Tuning a minibinder against Blautia glutamate racemase

The target is glutamate racemase from Blautia: MKVGVIAGSPVDTQMGVEVLNVRGIETYAYPAAKAAREQTEFQMQSSEVRTNRIQRLIQSAQSDGMNAMMIYCNSLSSTVDMEMLSRKLGIKIVTPLMAYACYAKQYQVLSVLAGNNQGLAGIERAILQSNLSCTVVGASLLPMVVEIEAQTLPEQIVEKFHLMSLFEFFESAGAEAFILGCTHFPYIRRVLDEKVRIPILDPADKMYELLVND

The starting minibinder is: SREEEVEAAIEAVREVGREHGISEALVERVVRAARSNFERGNFMLAMFQADIFIRPVERGQVLPSQ

Computed backbone of the complex, before any changes:
């Protein structure tokens, strides 16, 4: 099996490649944009133009011999109909939204930390579309994304944004698990693992399972 | 410090690799990648390299070396 990874930037795409490579999957990078200017232009394009660009990228990966795709980007998954492209092009595509749909079937109350409100809304939509009875308790925290990009120490981020109080809030609302709703949030995962007692869910783990299972 | 965090993550990679019988060659490749990213100023990717090894190994999703 050869898997192509799509994300918004070369760095984010390589992160997705490493997620699969360590698990023994032959994986290649297919970034949607090669530079910051290109990424900004892509994000401003119409839904139709974005979908056509992603389709061409997947077709290029198919020509290179890729048998499946992993979308390592919540934003792309929310704004491009990857299920339609999978059917149209005859290639398996796994997305973070599919992971959230799976979690929605395992849990009654899910907590989510997202990078922005648009990301949170997309994750909630995917959960509710899979299980309308599921309750989502969510927060978005763009200033935390900024601190991660500035490479502030993980413990300092957890303290600055009072994340332990946020987790206590989620648990008091009945949350059974906590979703990392941004590809940057694994940066603080080790500190969270020491302090958080409910399961922490990274969609990358589920996407791997979906890739290797039918 | 960031250096202390990276060294702690590297130590965790080595401990997990040893405990699960992962080859020294794979462990060393992960350690080199983490150090290389840190030396290039990318502390986030250095820490990410450790997480993407440790978590899958503990889940039994990393093939034993050989």
């Amino acid at each position: 099996m050869k898997v192509g990874v799509i994300a918004g930037s070369p760095v984010d795409t390589q992160m997705g490649v490493e997620v699969l490579n360590v698990r023994g999957i032959e994986t290649y990078a297919y970034p949607a944009a090669k530079a910051a200017r290109e990424q900004t232009e892509f994000q401003m394009q119409s839904s139709e133009v974005r979908t056509n660009r992603i389709q061409r990228l997947i077709q290029s990966a198919q020509s290179d011999g890729m048998n499946a795709m992993m979308i390592y980007c919540n934003s792309l998954s929310s704004t491009v109909d990857m299920e339609m492209l999978s059917r149209k092009l005859g290639i398996k595509i796994v997305t973070p939204l599919m992971a959230y749909a799976c979690y929605a079937k395992q849990y009654q109350v899910l907590s989510v930390l997202a990078g922005n409100n648009q990301g949170l809304a997309g994750i909630e939509r995917a959960i509710l579309q899979s299980n309308l009875s599921c309750t989502v308790v969510g927060a978005s925290l763009l200033p935390m994304v900024v601190e991660i990009e500035a490479q502030t120490l993980p413990e300092q981020i957890v303290e600055k944004f009072h994340l332990m109080s946020l987790f206590e809030f989620f648990e008091s609302a009945g949350a059974e698990a906590f979703i990392l709703g941004c590809t940057h949030f694994p940066y603080i995962r080790r500190v969270l693992d020491e302090k958080v007692r409910i399961p922490i869910l990274d969609p990358a783990d589920k996407m791997y399972e979906l890739l290797v299972n039918d | 410090s960031r250096e202390e965090e990276v060294e702690a993550a590297i130590e965790a990679v080595r401990e997990v690799g040893r405990e699960h019988g992962i080859s020294e060659a794979l462990v060393e490749r992960v350690v080199r990648a983490a150090r290389s990213n840190f030396e290039r100023g990318n502390f986030m990717l250095a820490m990410f390299q450790a997480d993407i090894f440790i978590r899958p190994v503990e889940r039994g999703q990393v093939l034993p070396s050989q």

All structures and binding outcomes here are in silico predictions, not measurements.

Is binding tighter or looser after S1A, N42P and F48H?

Result: Much looser, by prediction, with no reliable bound structure. The binder's S1 and N42 only graze the target, whereas F48, on helix 3, rests against the target's M15, V19 and P186. A polar histidine probably suits that greasy patch poorly, though the loop proline could also contribute. The starting design remains the parent, the best so far.

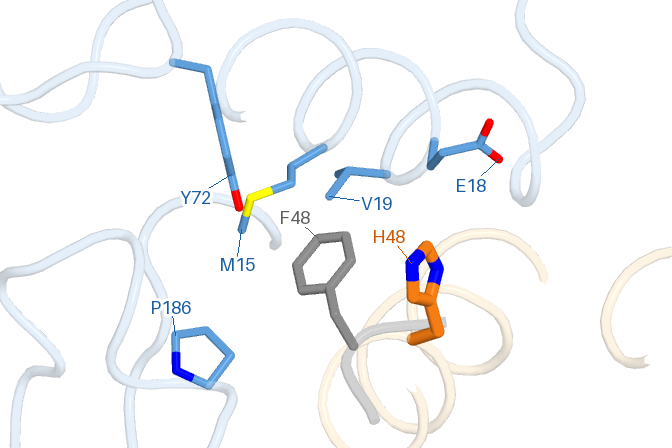
F48H overlaid on the parent's pose, with the old side chain gray, the new one orange, and target residues including M15, V19 and P186 blue. Here and below, any dashes link polar atoms that lie close in one sampled model; some don't hold up in repeat predictions, and the text doesn't count them.

Do R2Q, A8E and M44L sacrifice binding strength?

Result: No, predicted strength is preserved. Binder Q2 keeps a hydrogen bond to the backbone of target Q151, and position 8 still only brushes target R190. On helix 3, L44 gives up methionine's contact with target I148 but stays against Y187, so another hydrophobic side chain seems acceptable there. The parent is unchanged.

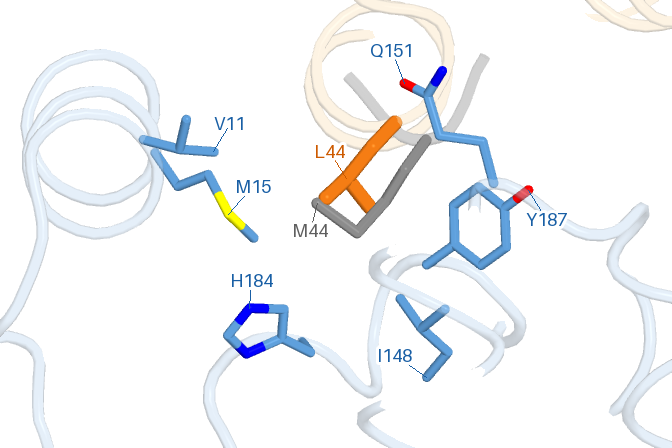
M44L near target I148, Q151 and Y187.

Is the H20E, Q49T, I52E mutant a weaker or stronger partner for the target?

Result: Much stronger, the prediction suggests. On helix 3, I52 lies against target E18, while its replacement E52 forms a salt bridge with target R23, despite the acidic D202 and D205 nearby. Binder position 20 makes no lasting contact, and T49 only skims the surface.

The binder also shifts and engages helix 2: its R29 and N37 hydrogen-bond to target N21 and E18, and its V30 meets target V22. Binder F43 loses some packing in exchange. The new charge pair is a plausible cause of the gain, but no replacement is tested alone. All three carry forward in the new parent.

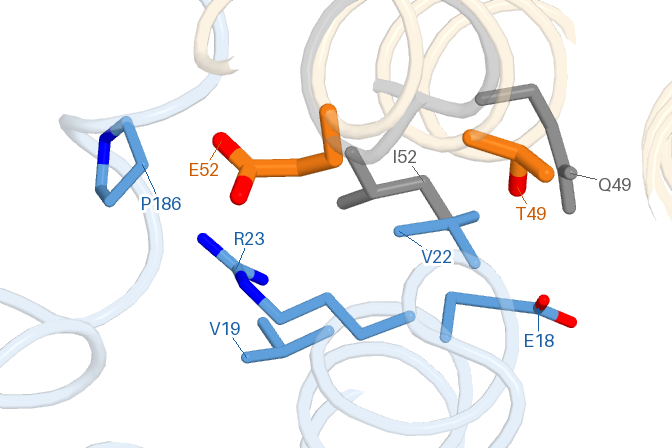
I52E and Q49T with target E18, V22 and R23.

True or false: with F48N, the binder no longer holds the target as well as the parent does.

Result: True, it is predicted to bind far less well, and no convincing pose emerges. The parent's F48 covers target M15, E18, V19 and P186. Asparagine is too small and polar to reproduce that packing. This single replacement, consistent with the earlier histidine mutant, points to F48 as a hydrophobic anchor.

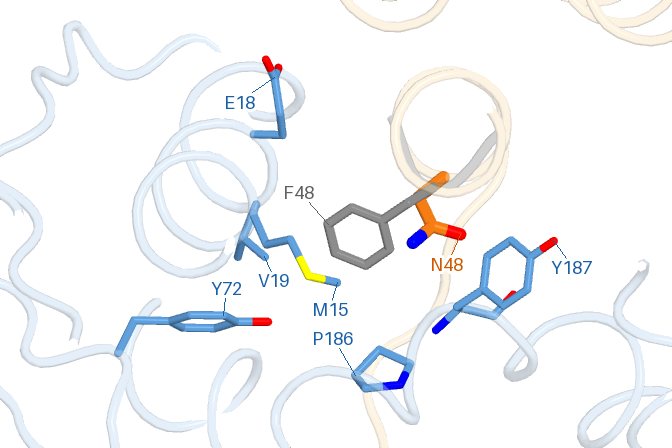
F48N overlaid on the parent's pose, near target M15, V19 and P186.

Would the R29V mutant bind less well than the parent?

Result: Yes, far less well in the model. From helix 2, R29 hydrogen-bonds to target N21 and lies against G24. Valine has neither the reach nor the donor groups, and it loses contact. The bond from binder N37 to target E18 also disappears, suggesting that the arginine helps seat the whole helix.

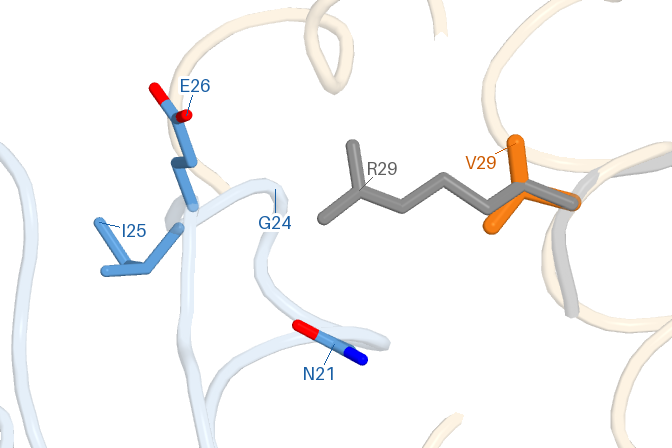
R29V beside target N21 and G24.

Are V30W, E58Y and P64Y deleterious to binding?

Result: Yes, severely so by prediction, and the complex cannot be modelled with confidence. In the parent, V30 sits against target V22, E58 grazes R190, and P64, in the tail, rests on Y208. Tryptophan may be too bulky for the valine's place, but three aromatics arrive together and any could be responsible.

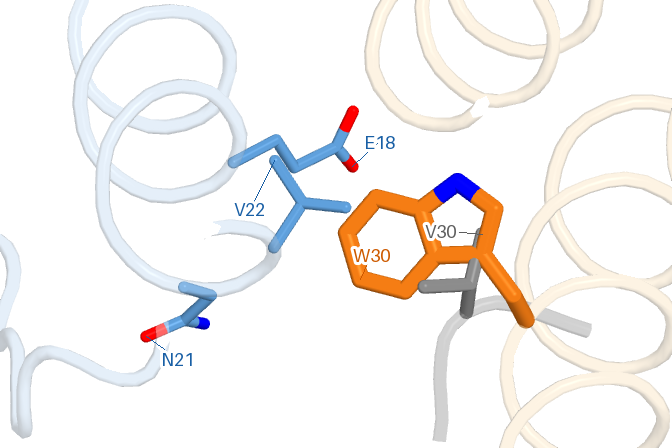
V30W with target E18, N21 and V22.

Is binding tighter or looser with R2Y, A33H and T49Y?

Result: Much looser, as computed. Each new side chain finds a partner: Y2 bonds to the backbone of target Q151, while H33 hydrogen-bonds to target E18 and Y49 leans on it. However, the binder shifts, and its R29 and N37 lose their hydrogen bonds. Larger residues around target E18 may displace helix 2 at a cost the new contacts cannot repay.

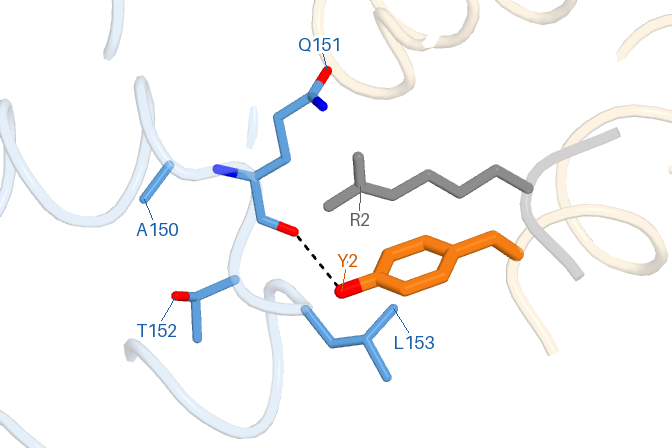
R2Y near target A150, Q151 and L153.

Does E58L give up any binding strength?

Result: No, the modelled strength holds steady. E58, on helix 3, has only a glancing contact with target R190, and leucine makes no lasting one. A little packing appears elsewhere, to no net benefit. The charge seems dispensable, and the parent keeps its glutamate.

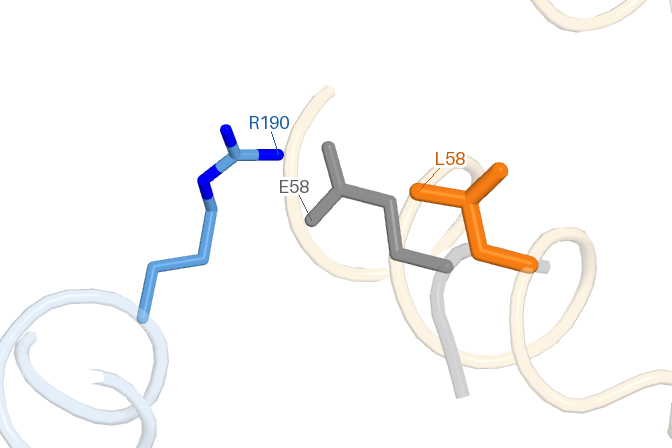
E58L near target R190.

Does L26E make a weaker or stronger partner?

Result: A far weaker one, it appears from the prediction. L26, on helix 2, lies against target G24, whereas glutamate only brushes that area. The hydrogen bonds from binder R29 and N37 vanish too. Glycine leaves the target backbone exposed, and a leucine resting there probably steadies the helix.

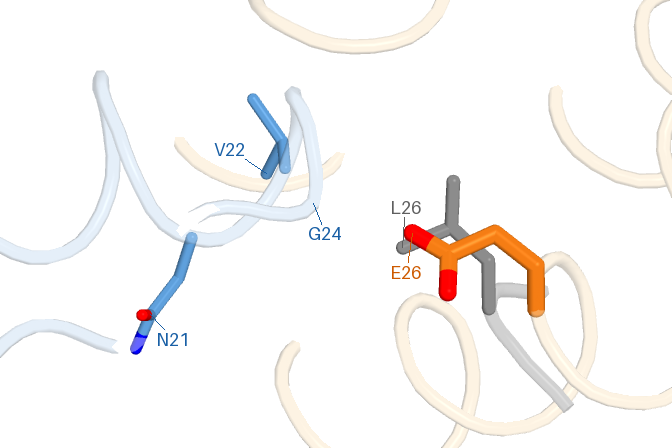
L26E with target N21, V22 and G24.

True or false: with L26A, G41D and R55K, the binder falls short of the parent.

Result: True, predicted binding drops sharply. Binder A26 does not reach target G24, and the same two helix 2 hydrogen bonds break. On helix 3, K55 keeps the positive charge but loses arginine's salt bridge to target D205 and its packing on R189. D41, in the loop, retains the backbone bond to target Q151. Positions 26 and 55 are both plausible sources of the loss.

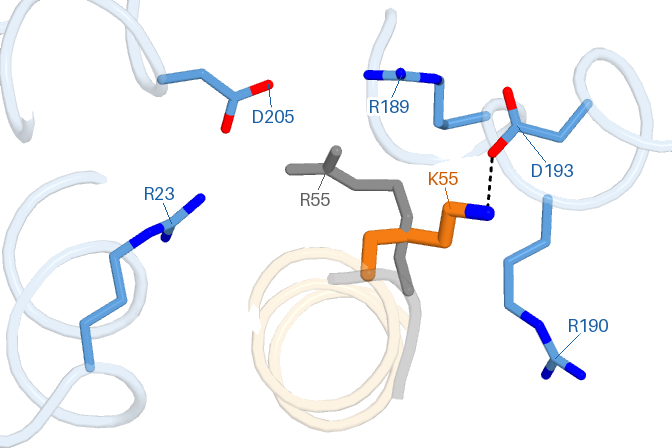
R55K among target R23, R189, R190 and D205.

Would R2M, E52A and P64Q leave the binder worse at holding its target?

Result: Yes, much worse in the calculation. Binder A52 makes a backbone hydrogen bond to target R23 but cannot form the salt bridge. M2 loses the bonds to the backbone of target A150 and Q151, and Q64 leaves target Y208. Binder R29 also releases target N21. This fits a useful role for E52 without isolating it.

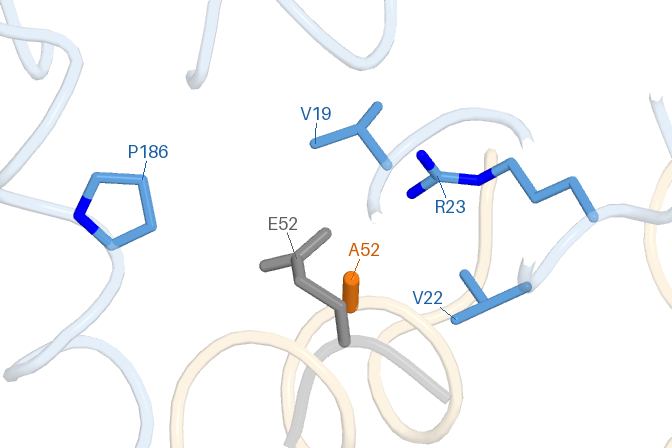
E52A with target V19, V22 and R23.

Is M47E deleterious to binding?

Result: Yes, it is predicted to be deleterious. M47, on helix 3, only just reaches target Y187, and glutamate likewise grazes Y187 and P154. Binder F43 loses its packing on target L153. These small changes explain little, though a charge may be unwelcome beside such nonpolar surfaces.

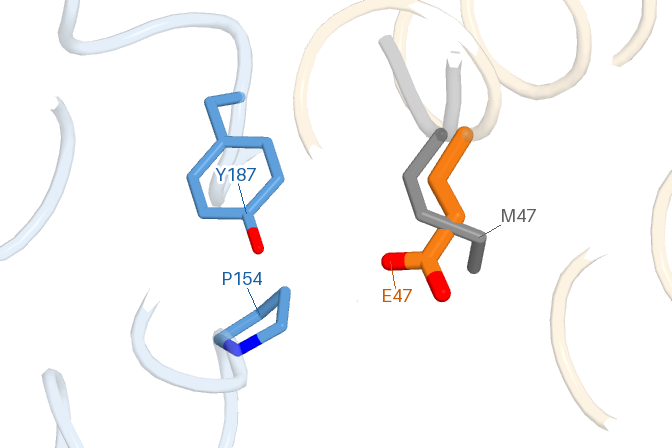
M47E beside target P154 and Y187.

Is binding tighter or looser after T49V, D51G and F53L?

Result: Far looser, according to the model. All three lie on helix 3. V49 gains packing on target E18, but G51 loses the salt bridge to target R190 and L53 loses phenylalanine's contact with target V22. The binder moves, and the bonds from its R29 to target N21 and its N37 to target E18 break. Glycine may also loosen the helix, although the effects cannot be separated.

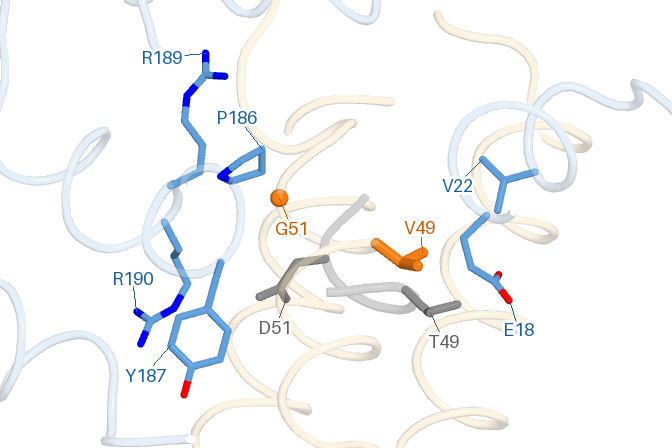
D51G and T49V with target E18, V22, R189 and R190.

Does A33K cost binding strength?

Result: Yes, predicted strength falls. The parent's small A33, on helix 2, hardly meets target E18 and N21. Lysine forms a salt bridge with E18, but binder N37 and R29 lose their hydrogen bonds to those two residues. As in the mutant containing A33H, a larger side chain seems to disrupt more than it adds.

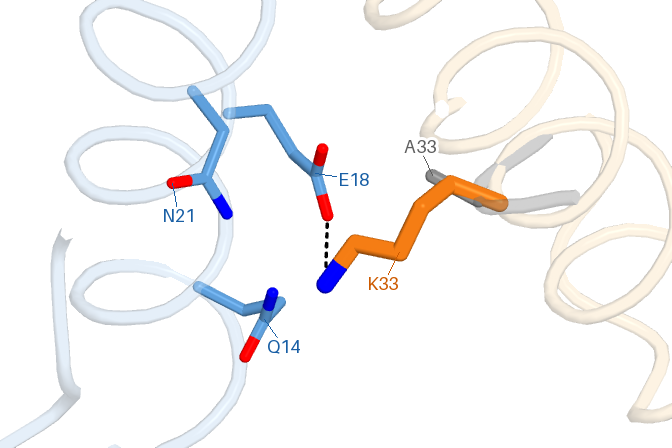
A33K near target Q14, E18 and N21.

Is D51F a weaker or stronger partner?

Result: Apparently neither, as modelled. Binder F51 gives up the salt bridge to target R190 but lies against that arginine and P154, while binder F48 gains contact with target Y187. Packing seems able to substitute for the charge pair, which the earlier glycine could hardly offer. The parent keeps D51.

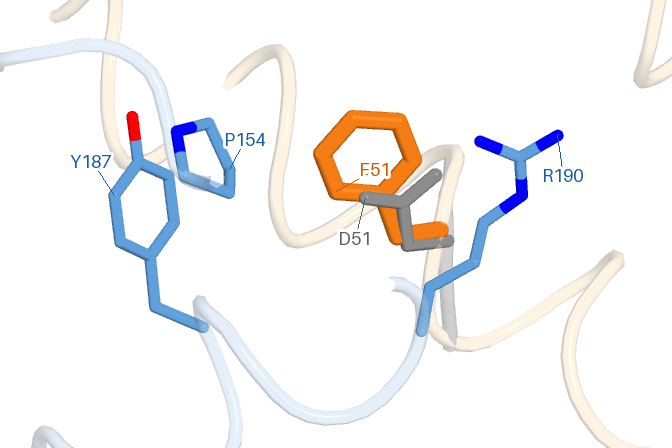
D51F with target P154, Y187 and R190.

True or false: R29Q, I54L and R55Y leave the binder less able to bind than the parent.

Result: True, predicted binding is far poorer, with no dependable bound arrangement. The shorter Q29 may not reach target N21, and Y55 has no positive charge for target D205. L54 more mildly reshapes a side chain that rests on target R190. Losing two interface arginines is a likely explanation, though the shares are unknown.

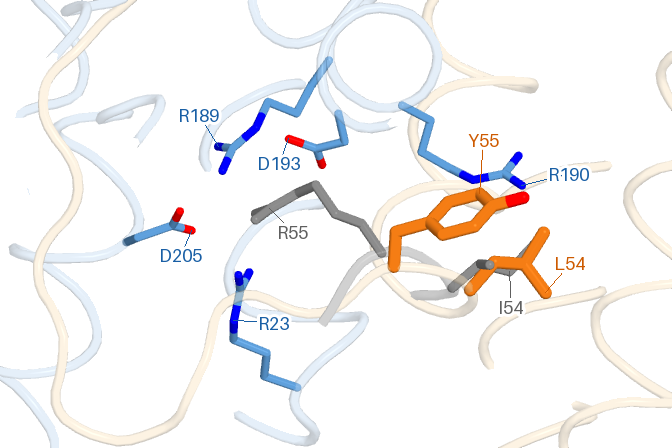
R55Y and I54L overlaid on the parent's pose, near target R189, R190 and D205.

Would P56A bind less well than the parent?

Result: No, it is expected to bind better. P56 sits within helix 3 and only grazes target R23, whereas alanine settles against it. Binder E52 gains packing on target V22 and R23, and binder R59 on target D205. Proline cannot donate a helical backbone hydrogen bond, so removing it probably lets this stretch sit more snugly. The replacement is kept.

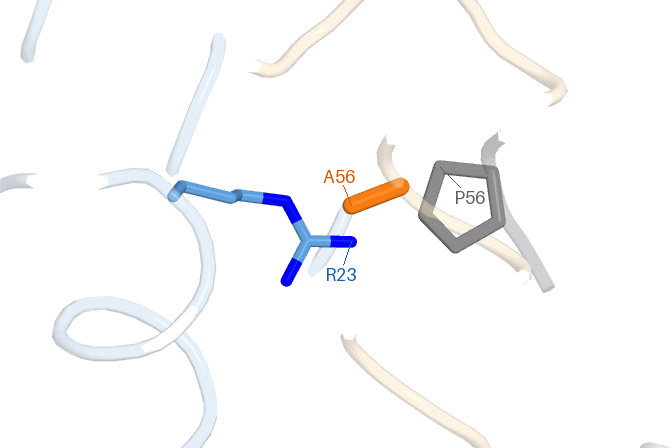
P56A beside target R23.

The best design carries H20E, Q49T, I52E and P56A, and is predicted to bind far better than the starting one: SREEEVEAAIEAVREVGREEGISEALVERVVRAARSNFERGNFMLAMFTADEFIRAVERGQVLPSQ

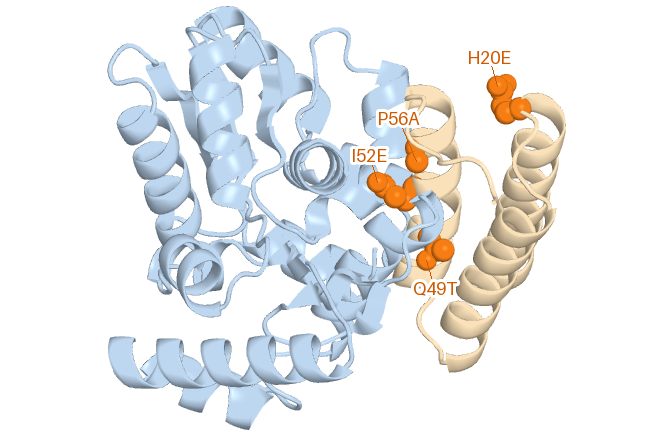
The final complex, with the target pale blue, the binder pale orange and the side chains that differ from the start as orange spheres.

For this target, the predictions favor a hydrophobic center, with binder F48 on target M15, V19 and P186, flanked by binder M44 and L45. Binder V30 and F53 cover target V22, while the backbone around binder positions 41 to 44 bonds to target Q151. On helix 2, the predictions favor leucine at 26, arginine at 29 and a small residue at 33, leaving N37 free to reach target E18.

Farther along helix 3, the favored design pairs E52 with target R23 and R55 and R59 with target D205, although those charges are not tested singly. Alanine is preferred to proline at 56. Position 51 accepts aspartate or phenylalanine, and 58 tolerates leucine. The predictions argue against small polar residues at 48, acids at 26 or 47, and any new contact that comes at the expense of the helix 2 hydrogen bonds.